# Fitting a minibinder to an ASCH domain

A tryptophan on a β-strand stands out at this site on an ASCH domain-containing protein, where it shares the surface with neighbouring strands, a loop rich in tyrosine and proline, and a short helix. The binder is a helical miniprotein of 83 residues. All structures and binding changes described here are a computational model's predictions, not experimental observations.

Target sequence: MINILLSVRRPFSGKILSGEKKWELRKNAPRLNKGDSVTLWLYESGKDGKRAIIGKCRLVVTASLYLYPPKGISELAIKNACVTEEHLRNYLPCYVWGVQDPVRISTVPLSDIGLTRPPQSWQYISPAQAAILERRIA

Starting binder: MTKEERKEKMLGLIIESLIMLAYFTLFAEPDDPPVFINIPDYKEKLGLTDDDMNELFEEAEPIMNKAEEIFEKEREEKERRRQ

In silico complex, binder last:
């Protein structure tokens, strides 16, 4: 099991946890092997955010977008990443992080897993850190 | 491998990656295994430039347009069977 802590601001953090946002767009992606199991832990960043870990989801697919994608993919991007066509065009090249199975949790401060700062974008976390978070789901 | 063979291999990986992205968005079941195709690693291993990658992404477009038509027909058929 690979565990990743991901910083996401409002309203996108809530949209991921509601299932509305199934695609997260980023300028990079983790190096993963076929069949890896990956949990994304969501830190709600920003002045108007909870500034804490608020939930998790499962990373199920990554893809690279070099150019504006074909119509079928671009329509999925606009709907599932909750972005405009203009935003997508201006954000390329990028990676799509496809997510499923969102779970909201009671907020967990970073200090509970031994962190003083959130990741700028994302970082790996240890199995021990993930186990602390998993105990808070119950 | 020749450059043309390397480009053909990369094209297949790009198409598979985009198809799996669409699949996981539209049809995935809870127990489907995750799919991660590390395009940047393959780009490096195959010695392809950014211009090569842009060219291949353009070549993928008509293929993905056809795949979209097939996916949409499958979704429509699945919806009729539920009724």
């Amino acid at each position: 099991m690979i565990n990743i802590l991901l910083s996401v601001r409002r309203p996108f953090s809530g949209k991921i946890l509601s299932g509305e946002k199934k695609w997260e767009l980023r300028k990079n992606a983790p190096r993963l092997n076929k069949g890896d199991s990956v949990t994304l832990w969501l830190y709600e960043s920003g002045k108007d955010g909870k500034r804490a870990i608020i939930g998790k989801c499962r990373l199920v697919v990554t893809a690279s977008l070099y150019l504006y994608p074909p119509k079928g993919i671009s329509e999925l991007a606009i709907k599932n990443a909750c972005v405009t066509e203009e935003h997508l065009r201006n954000y390329l090249p990028c990676y799509v992080w496809g997510v499923q199975d969102p779970v909201r949790i009671s907020t967990v401060p970073l200090s509970d897993i031994g962190l003083t700062r959130p990741p700028q974008s994302w970082q790996y976390i240890s199995p021990a850190q993930a186990a602390i978070l998993e105990r808070r789901i119950a | 491998m020749t450059k043309e063979e390397r480009k053909e291999k990369m094209l297949g990986l790009i198409i598979e990656s985009l198809i799996m992205l669409a699949y996981f968005t539209l049809f995935a079941e809870p127990d489907d295994p995750p799919v991660f195709i590390n395009i940047p690693d393959y780009k490096e291993k195959l010695g392809l430039t950014d211009d090569d990658m842009n060219e291949l992404f353009e070549e993928a477009e008509p293929i993905m347009n056809k795949a979209e038509e097939i996916f949409e027909k499958e979704r429509e058929e699945k919806e009729r069977r539920r009724q």

Each round changes the best design so far and is compared with it. Substitutions are carried forward only where stated.

## Round 1: N38E

Problem: Binder Asn38 lies in the loop before helix 2. What follows if N38E puts an acid there?

Solution: The variant ranks far worse. Asn38 only grazes target Arg31 and Leu32, whereas glutamate hydrogen-bonds to the Leu32 backbone. That gain does not explain the result, though the longer, charged side chain may fit the loop poorly.

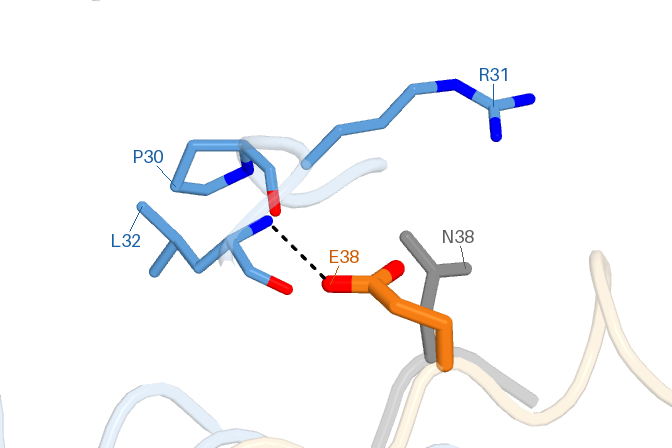
N38E beside target Pro30, Arg31 and Leu32, with the old side chain gray, the new one orange and target residues blue. In every panel, a dashed line is a polar contact in that particular model; the text counts only contacts that most of the models share.

## Round 2: F24E

Problem: How does F24E, in helix 1, affect the design?

Solution: It is predicted to weaken binding. Binder Phe24 rests against target Val60 and Val61 and makes a backbone hydrogen bond to Gln100. Glutamate keeps only a faint contact with Gln100, probably because a carboxylate is a poor cover for nonpolar valines.

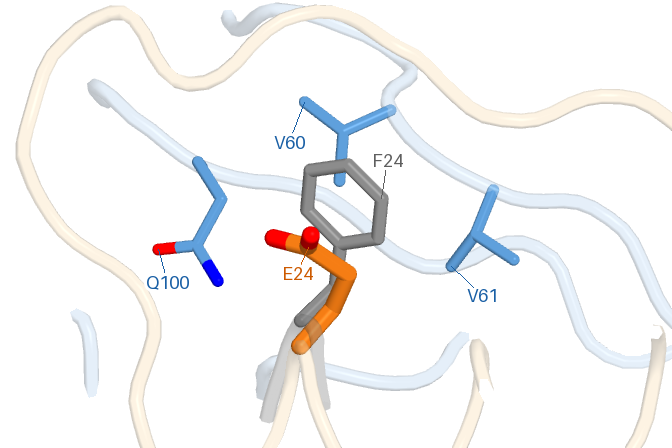
F24E with target Val60, Val61 and Gln100.

## Round 3: E68Q

Problem: E68Q removes a charge from helix 3. Does that matter?

Solution: The ranking hardly moves. Glutamine relieves a like-charge pairing with target Glu75 and still touches Gly72, but loses the hydrogen bond to that glycine's backbone. The effects may cancel.

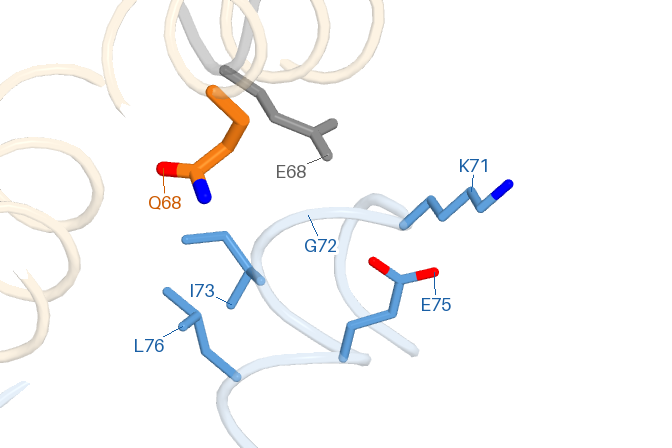
E68Q near target Lys71, Gly72, Ile73, Glu75 and Leu76.

## Round 4: P30K

Problem: What happens when P30K replaces a rigid loop residue with a flexible one?

Solution: The predicted effect is neutral. Binder position 30 hydrogen-bonds to target Arg58 through its backbone, which proline and lysine both supply.

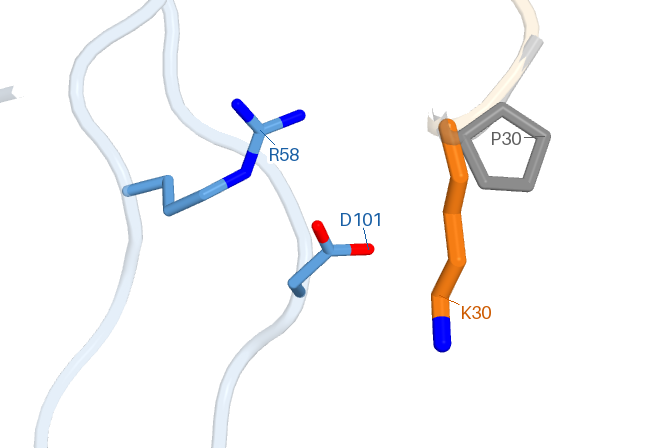
P30K with target Arg58 and Asp101.

## Round 5: F36K

Problem: Further along the same loop, how does F36K fare?

Solution: It comes out far behind in the prediction. Binder Phe36 nestles among target Leu32, Asp36, Val38 and the strand from Leu59 to Thr62. Lysine merely brushes Leu32 and Thr62, and binder Asp41 loses its salt bridge to target Arg31. This largely hydrophobic pocket seems ill suited to a slender, charged side chain.

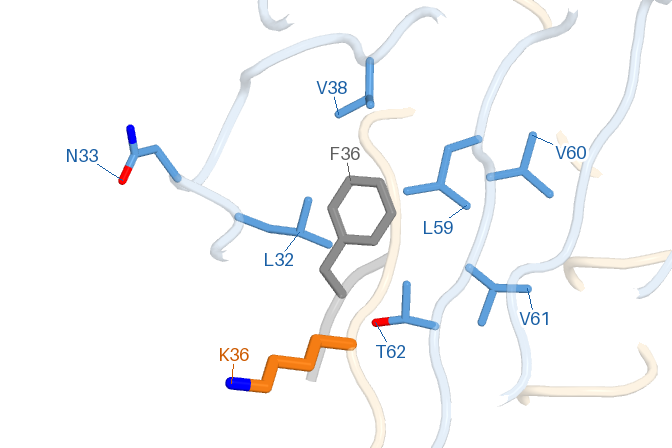
F36K among target Leu32, Asn33, Val38 and Leu59 to Thr62.

## Round 6: F24L+T25W

Problem: What does F24L+T25W do to the fit of helix 1?

Solution: The predicted effect is strongly negative. Binder Trp25 spreads over target Lys22, Trp23, Asn80 and Gly98 to Gln100, but threonine's hydrogen bond to Trp23 disappears. Binder Leu24 misses target Val60 and Val61, and binder Leu26 leaves target Leu76. The added bulk may displace the helix, although either substitution could be responsible.

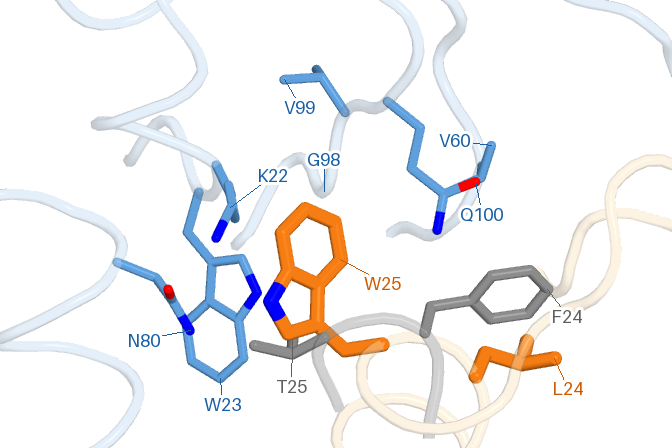
F24L+T25W with target residues including Trp23, Val60, Asn80 and Gln100.

## Round 7: S17W+F24M

Problem: How does the design respond to S17W+F24M, also in helix 1?

Solution: It ranks far worse. The model cannot place this binder reliably, so its contacts are unknown. Binder Ser17 sits close to target Thr62, Ala63 and Ser64, where tryptophan may lack room, but its effect cannot be separated from the methionine's.

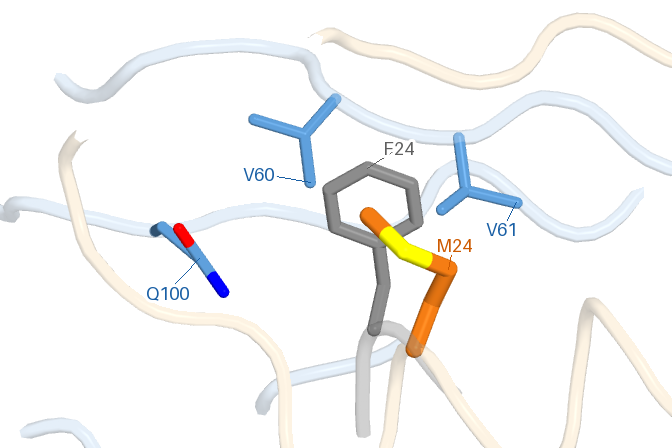
F24M with target Val60, Val61 and Gln100.

## Round 8: V35Y+E68V

Problem: V35Y+E68V alters the loop and helix 3 together. Which way does the prediction go?

Solution: The pair comes out ahead and is carried forward. Binder Tyr35 keeps the main-chain hydrogen bond with target Val60 and adds packing against Lys34, whose long side chain suits an aromatic neighbour. Binder Val68 still touches target Gly72, giving up a hydrogen bond but removing the charge near Glu75. Either change, or both, may account for the gain.

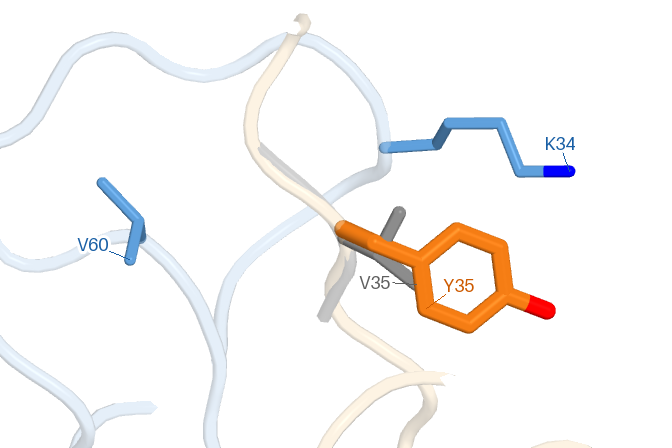
V35Y with target Lys34 and Val60.

## Round 9: Y35F+N65D

Problem: What if Y35F+N65D removes the new hydroxyl and adds an acid to helix 3?

Solution: The variant ranks about level. Binder Phe35 loses contact with target Lys34 but stays paired with the Val60 backbone. Binder Asp65 bonds to the backbone of target Lys71 and Gly72 just as asparagine does, so little changes overall.

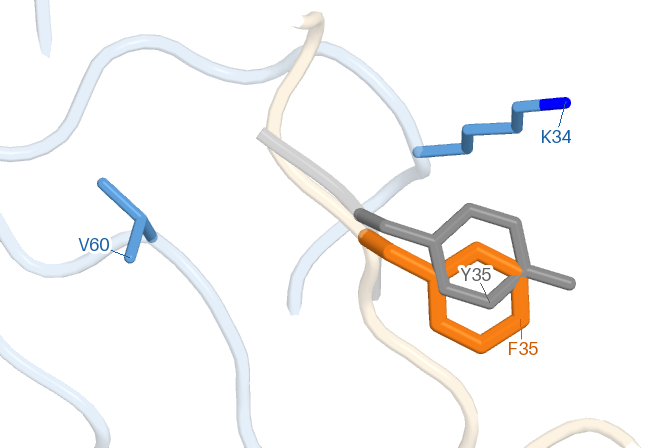
Y35F beside target Lys34 and Val60.

## Round 10: F27L

Problem: F27L trims a side chain late in helix 1. What is the effect?

Solution: It is predicted to strengthen binding, and Leu27 joins the best design so far. Neither side chain touches the target consistently, so direct contacts offer no explanation. Binder Arg75 moves away from the similarly charged target Lys79, but that may be incidental.

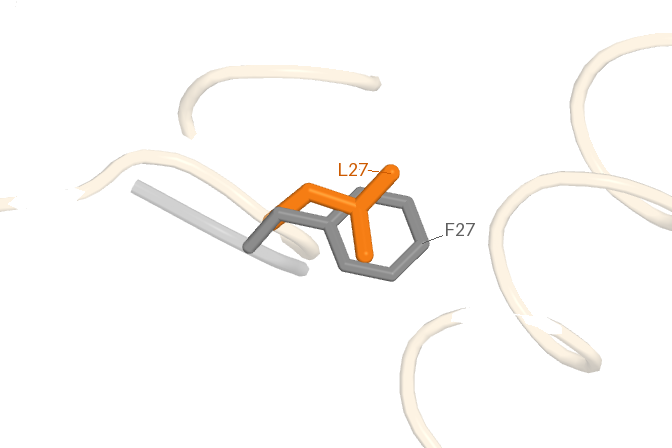
F27L, with no target residue near enough to draw.

## Round 11: L18R+P34D

Problem: L18R+P34D places charges in helix 1 and the loop. How does it rank?

Solution: It falls far behind in the prediction. Binder Arg18 bonds to the backbone of target Ser64, and binder Asp34 forms a salt bridge with target Arg58. However, proline's contacts with target Gly35 vanish, and binder Phe57 and Met64 lose packing on target Leu65, Pro70 and Ile73. The new polar links apparently cannot repay those losses.

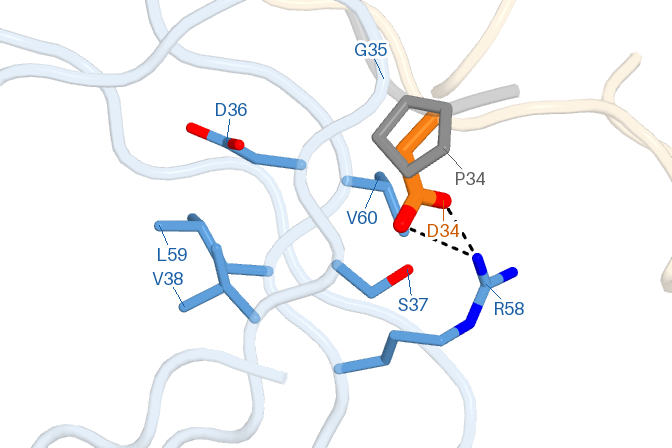
P34D with target residues including Gly35, Arg58 and Val60.

## Round 12: N65I

Problem: What comes of N65I, which makes a polar position in helix 3 nonpolar?

Solution: Predicted binding is essentially unchanged. Isoleucine trades hydrogen bonds to the backbone of target Lys71 and Gly72 for packing against Lys71, suggesting that those bonds are replaceable.

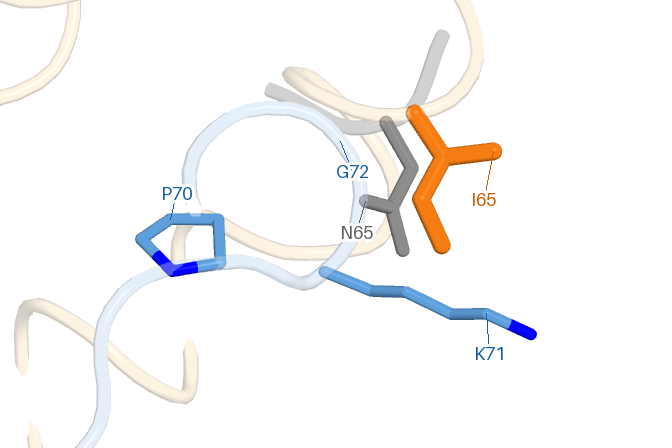
N65I with target Pro70, Lys71 and Gly72.

## Round 13: E58K

Problem: E58K reverses a charge in helix 3. What follows?

Solution: The predicted effect is positive, and the substitution is kept. Binder Glu58 scarcely reaches target Leu67, while lysine lies against Tyr68. Nearby, binder Asn54 and Glu61 gain hydrogen bonds to the backbone of target Leu67 and Lys71, respectively. Lysine often pairs well with aromatic rings and may settle this stretch of helix, even as binder Asn65 and Val68 shed contacts.

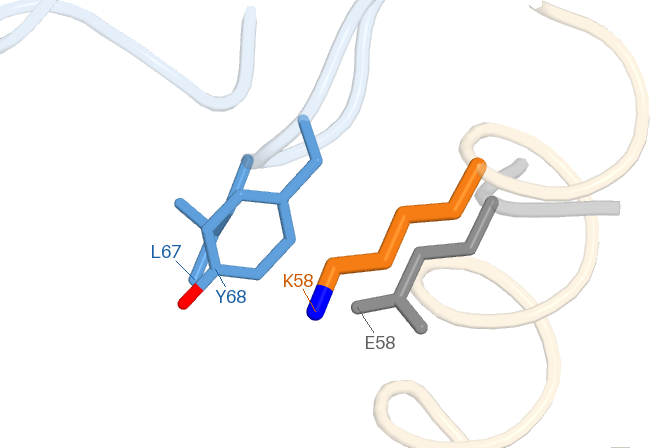
E58K with target Leu67 and Tyr68.

## Round 14: F24T+N65T

Problem: How does F24T+N65T, with a threonine in each long helix, compare?

Solution: It ranks about the same. Binder Thr24 retains the packing against target Val60 and Val61 and the backbone bond to Gln100, so a ring seems unnecessary for those contacts. Binder Thr65 makes no lasting contact, again suggesting that this position contributes little.

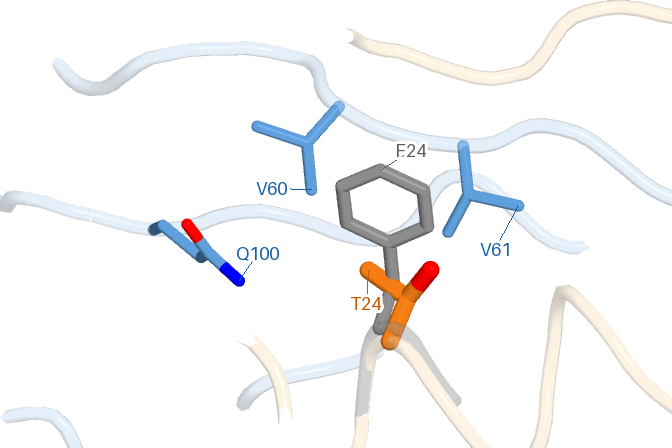
F24T with target Val60, Val61 and Gln100.

## Round 15: N54L

Problem: In helix 3, N54L exchanges an amide for a hydrocarbon of similar size. Does it matter?

Solution: The variant comes out behind in the prediction. Leucine still touches target Leu67, but its side chain cannot hydrogen-bond to that residue's backbone. Binder positions 54 and 58 both lose target Tyr68, so the amide probably helps align the helix with this loop.

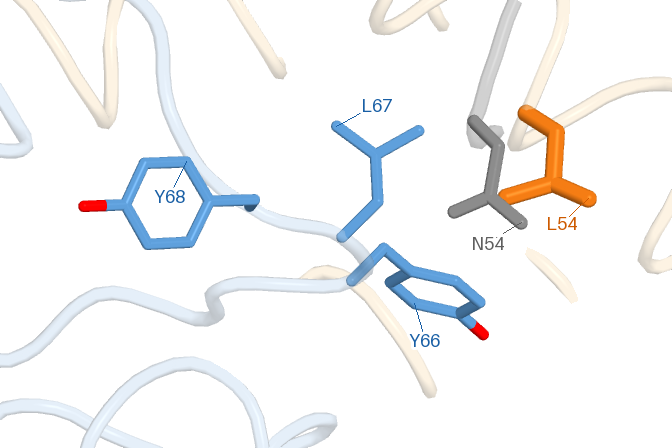
N54L with target Tyr66, Leu67 and Tyr68.

## Round 16: L18A

Problem: What happens when L18A shortens a side chain in helix 1?

Solution: Binding is predicted to weaken. In the best design so far, binder Leu18 leans on target Pro70 and Ile73. Alanine only just reaches Ile73, which probably leaves this nonpolar patch poorly covered.

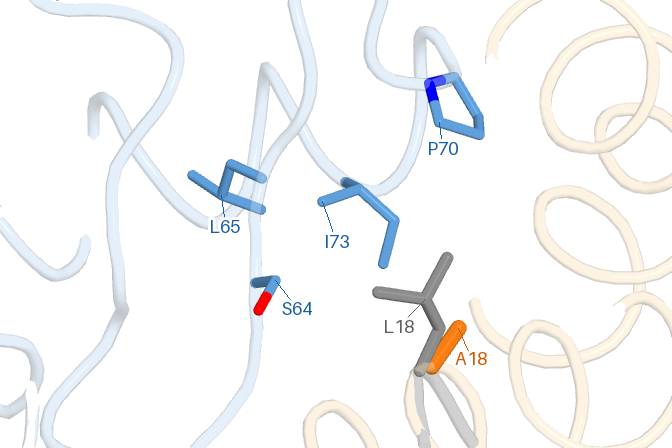
L18A with target Ser64, Leu65, Pro70 and Ile73.

## Round 17: Y35F

Problem: How does the loop substitution Y35F fare alone?

Solution: It ranks worse. Phenylalanine preserves the packing on target Lys34 and the main-chain bonds with Val60 and Thr62, so local contacts do not explain the drop. Farther away, binder Asn54 and Lys58 lose their hold on target Tyr68, with no clear link to the missing hydroxyl.

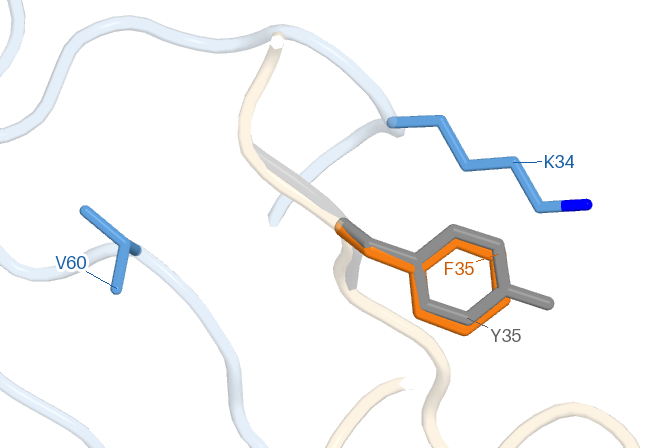
Y35F with target Lys34 and Val60.

## Round 18: N65W

Problem: What does N65W, a much bulkier side chain in helix 3, bring?

Solution: The prediction stays about even. Tryptophan lies against target Lys71 and Gly72 in place of asparagine's hydrogen bond to Gly72. The position appears to have room for bulk without rewarding it.

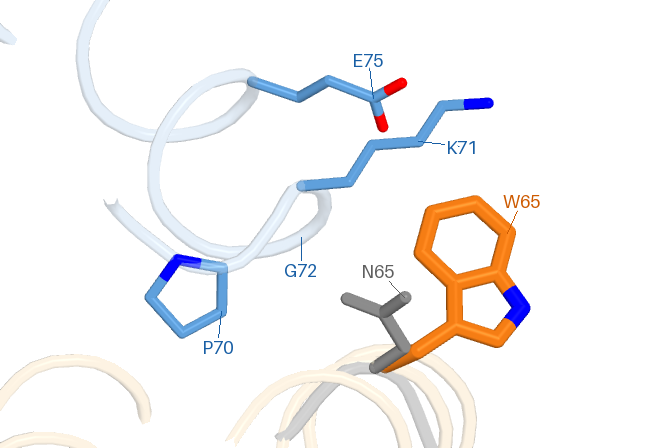
N65W with target Pro70, Lys71, Gly72 and Glu75.

## Round 19: E29D+Y35F

Problem: Where does E29D+Y35F, a pair of loop substitutions, land?

Solution: It roughly ties with the best design so far. Neither acid at binder position 29 holds a target contact, and binder Phe35 keeps tyrosine's contacts with target Lys34, Val60 and Thr62. These contacts do not explain the difference from Y35F alone, so the hydroxyl's value remains uncertain.

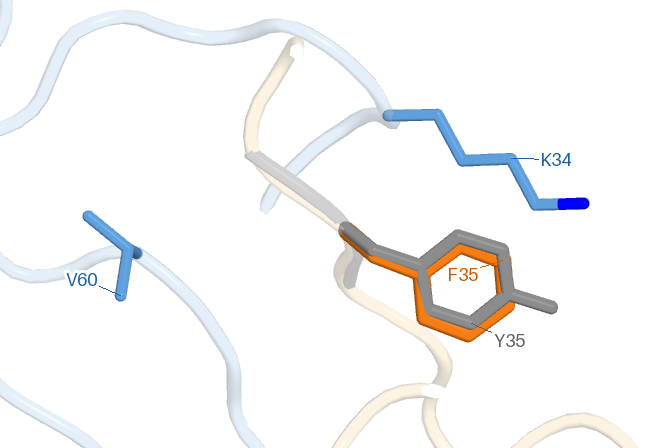
Y35F next to target Lys34 and Val60.

## The best design overall

The design from round 13, carrying F27L+V35Y+E58K+E68V, is the overall best. It ranks far better than the start, and its interface is predicted with confidence.

Final binder: MTKEERKEKMLGLIIESLIMLAYFTLLAEPDDPPYFINIPDYKEKLGLTDDDMNELFKEAEPIMNKAVEIFEKEREEKERRRQ

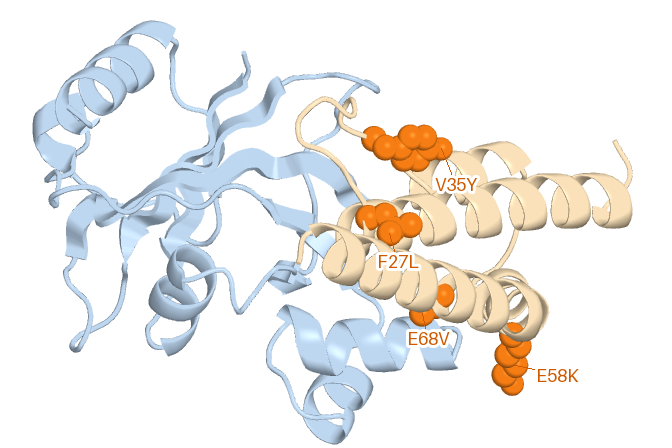
The final complex, with the target pale blue, the binder pale orange and side chains that differ from the start as orange spheres.

## What this target wants from a binder

In the binder's loop, the predictions favor Phe36 in the hydrophobic pocket between target Leu32, Val38 and the Val60 strand. Beside it, they favor main-chain pairing with that strand at binder position 35, tentatively with a tyrosine that also reaches target Lys34.

On helix 1, they favor a leucine-sized nonpolar side chain at position 18 to cover target Pro70 and Ile73. Binder position 24 does best when it keeps contact with target Val60 and Val61, as phenylalanine and threonine both do. Leucine is preferred to phenylalanine at binder position 27, for unclear reasons.

On helix 3, they favor Asn54 bonding to the backbone of target Leu67, with binder Lys58 against target Tyr68. Binder position 65 accepts varied side chains, while the value of binder Val68 is known only together with Tyr35.

The predictions argue against lysine at binder position 36, glutamate at 24 or 38, and the tested pairs that put tryptophan into helix 1 or charges at 18 and 34. On this target, a new hydrogen bond or salt bridge is not expected to help if it costs existing hydrophobic packing.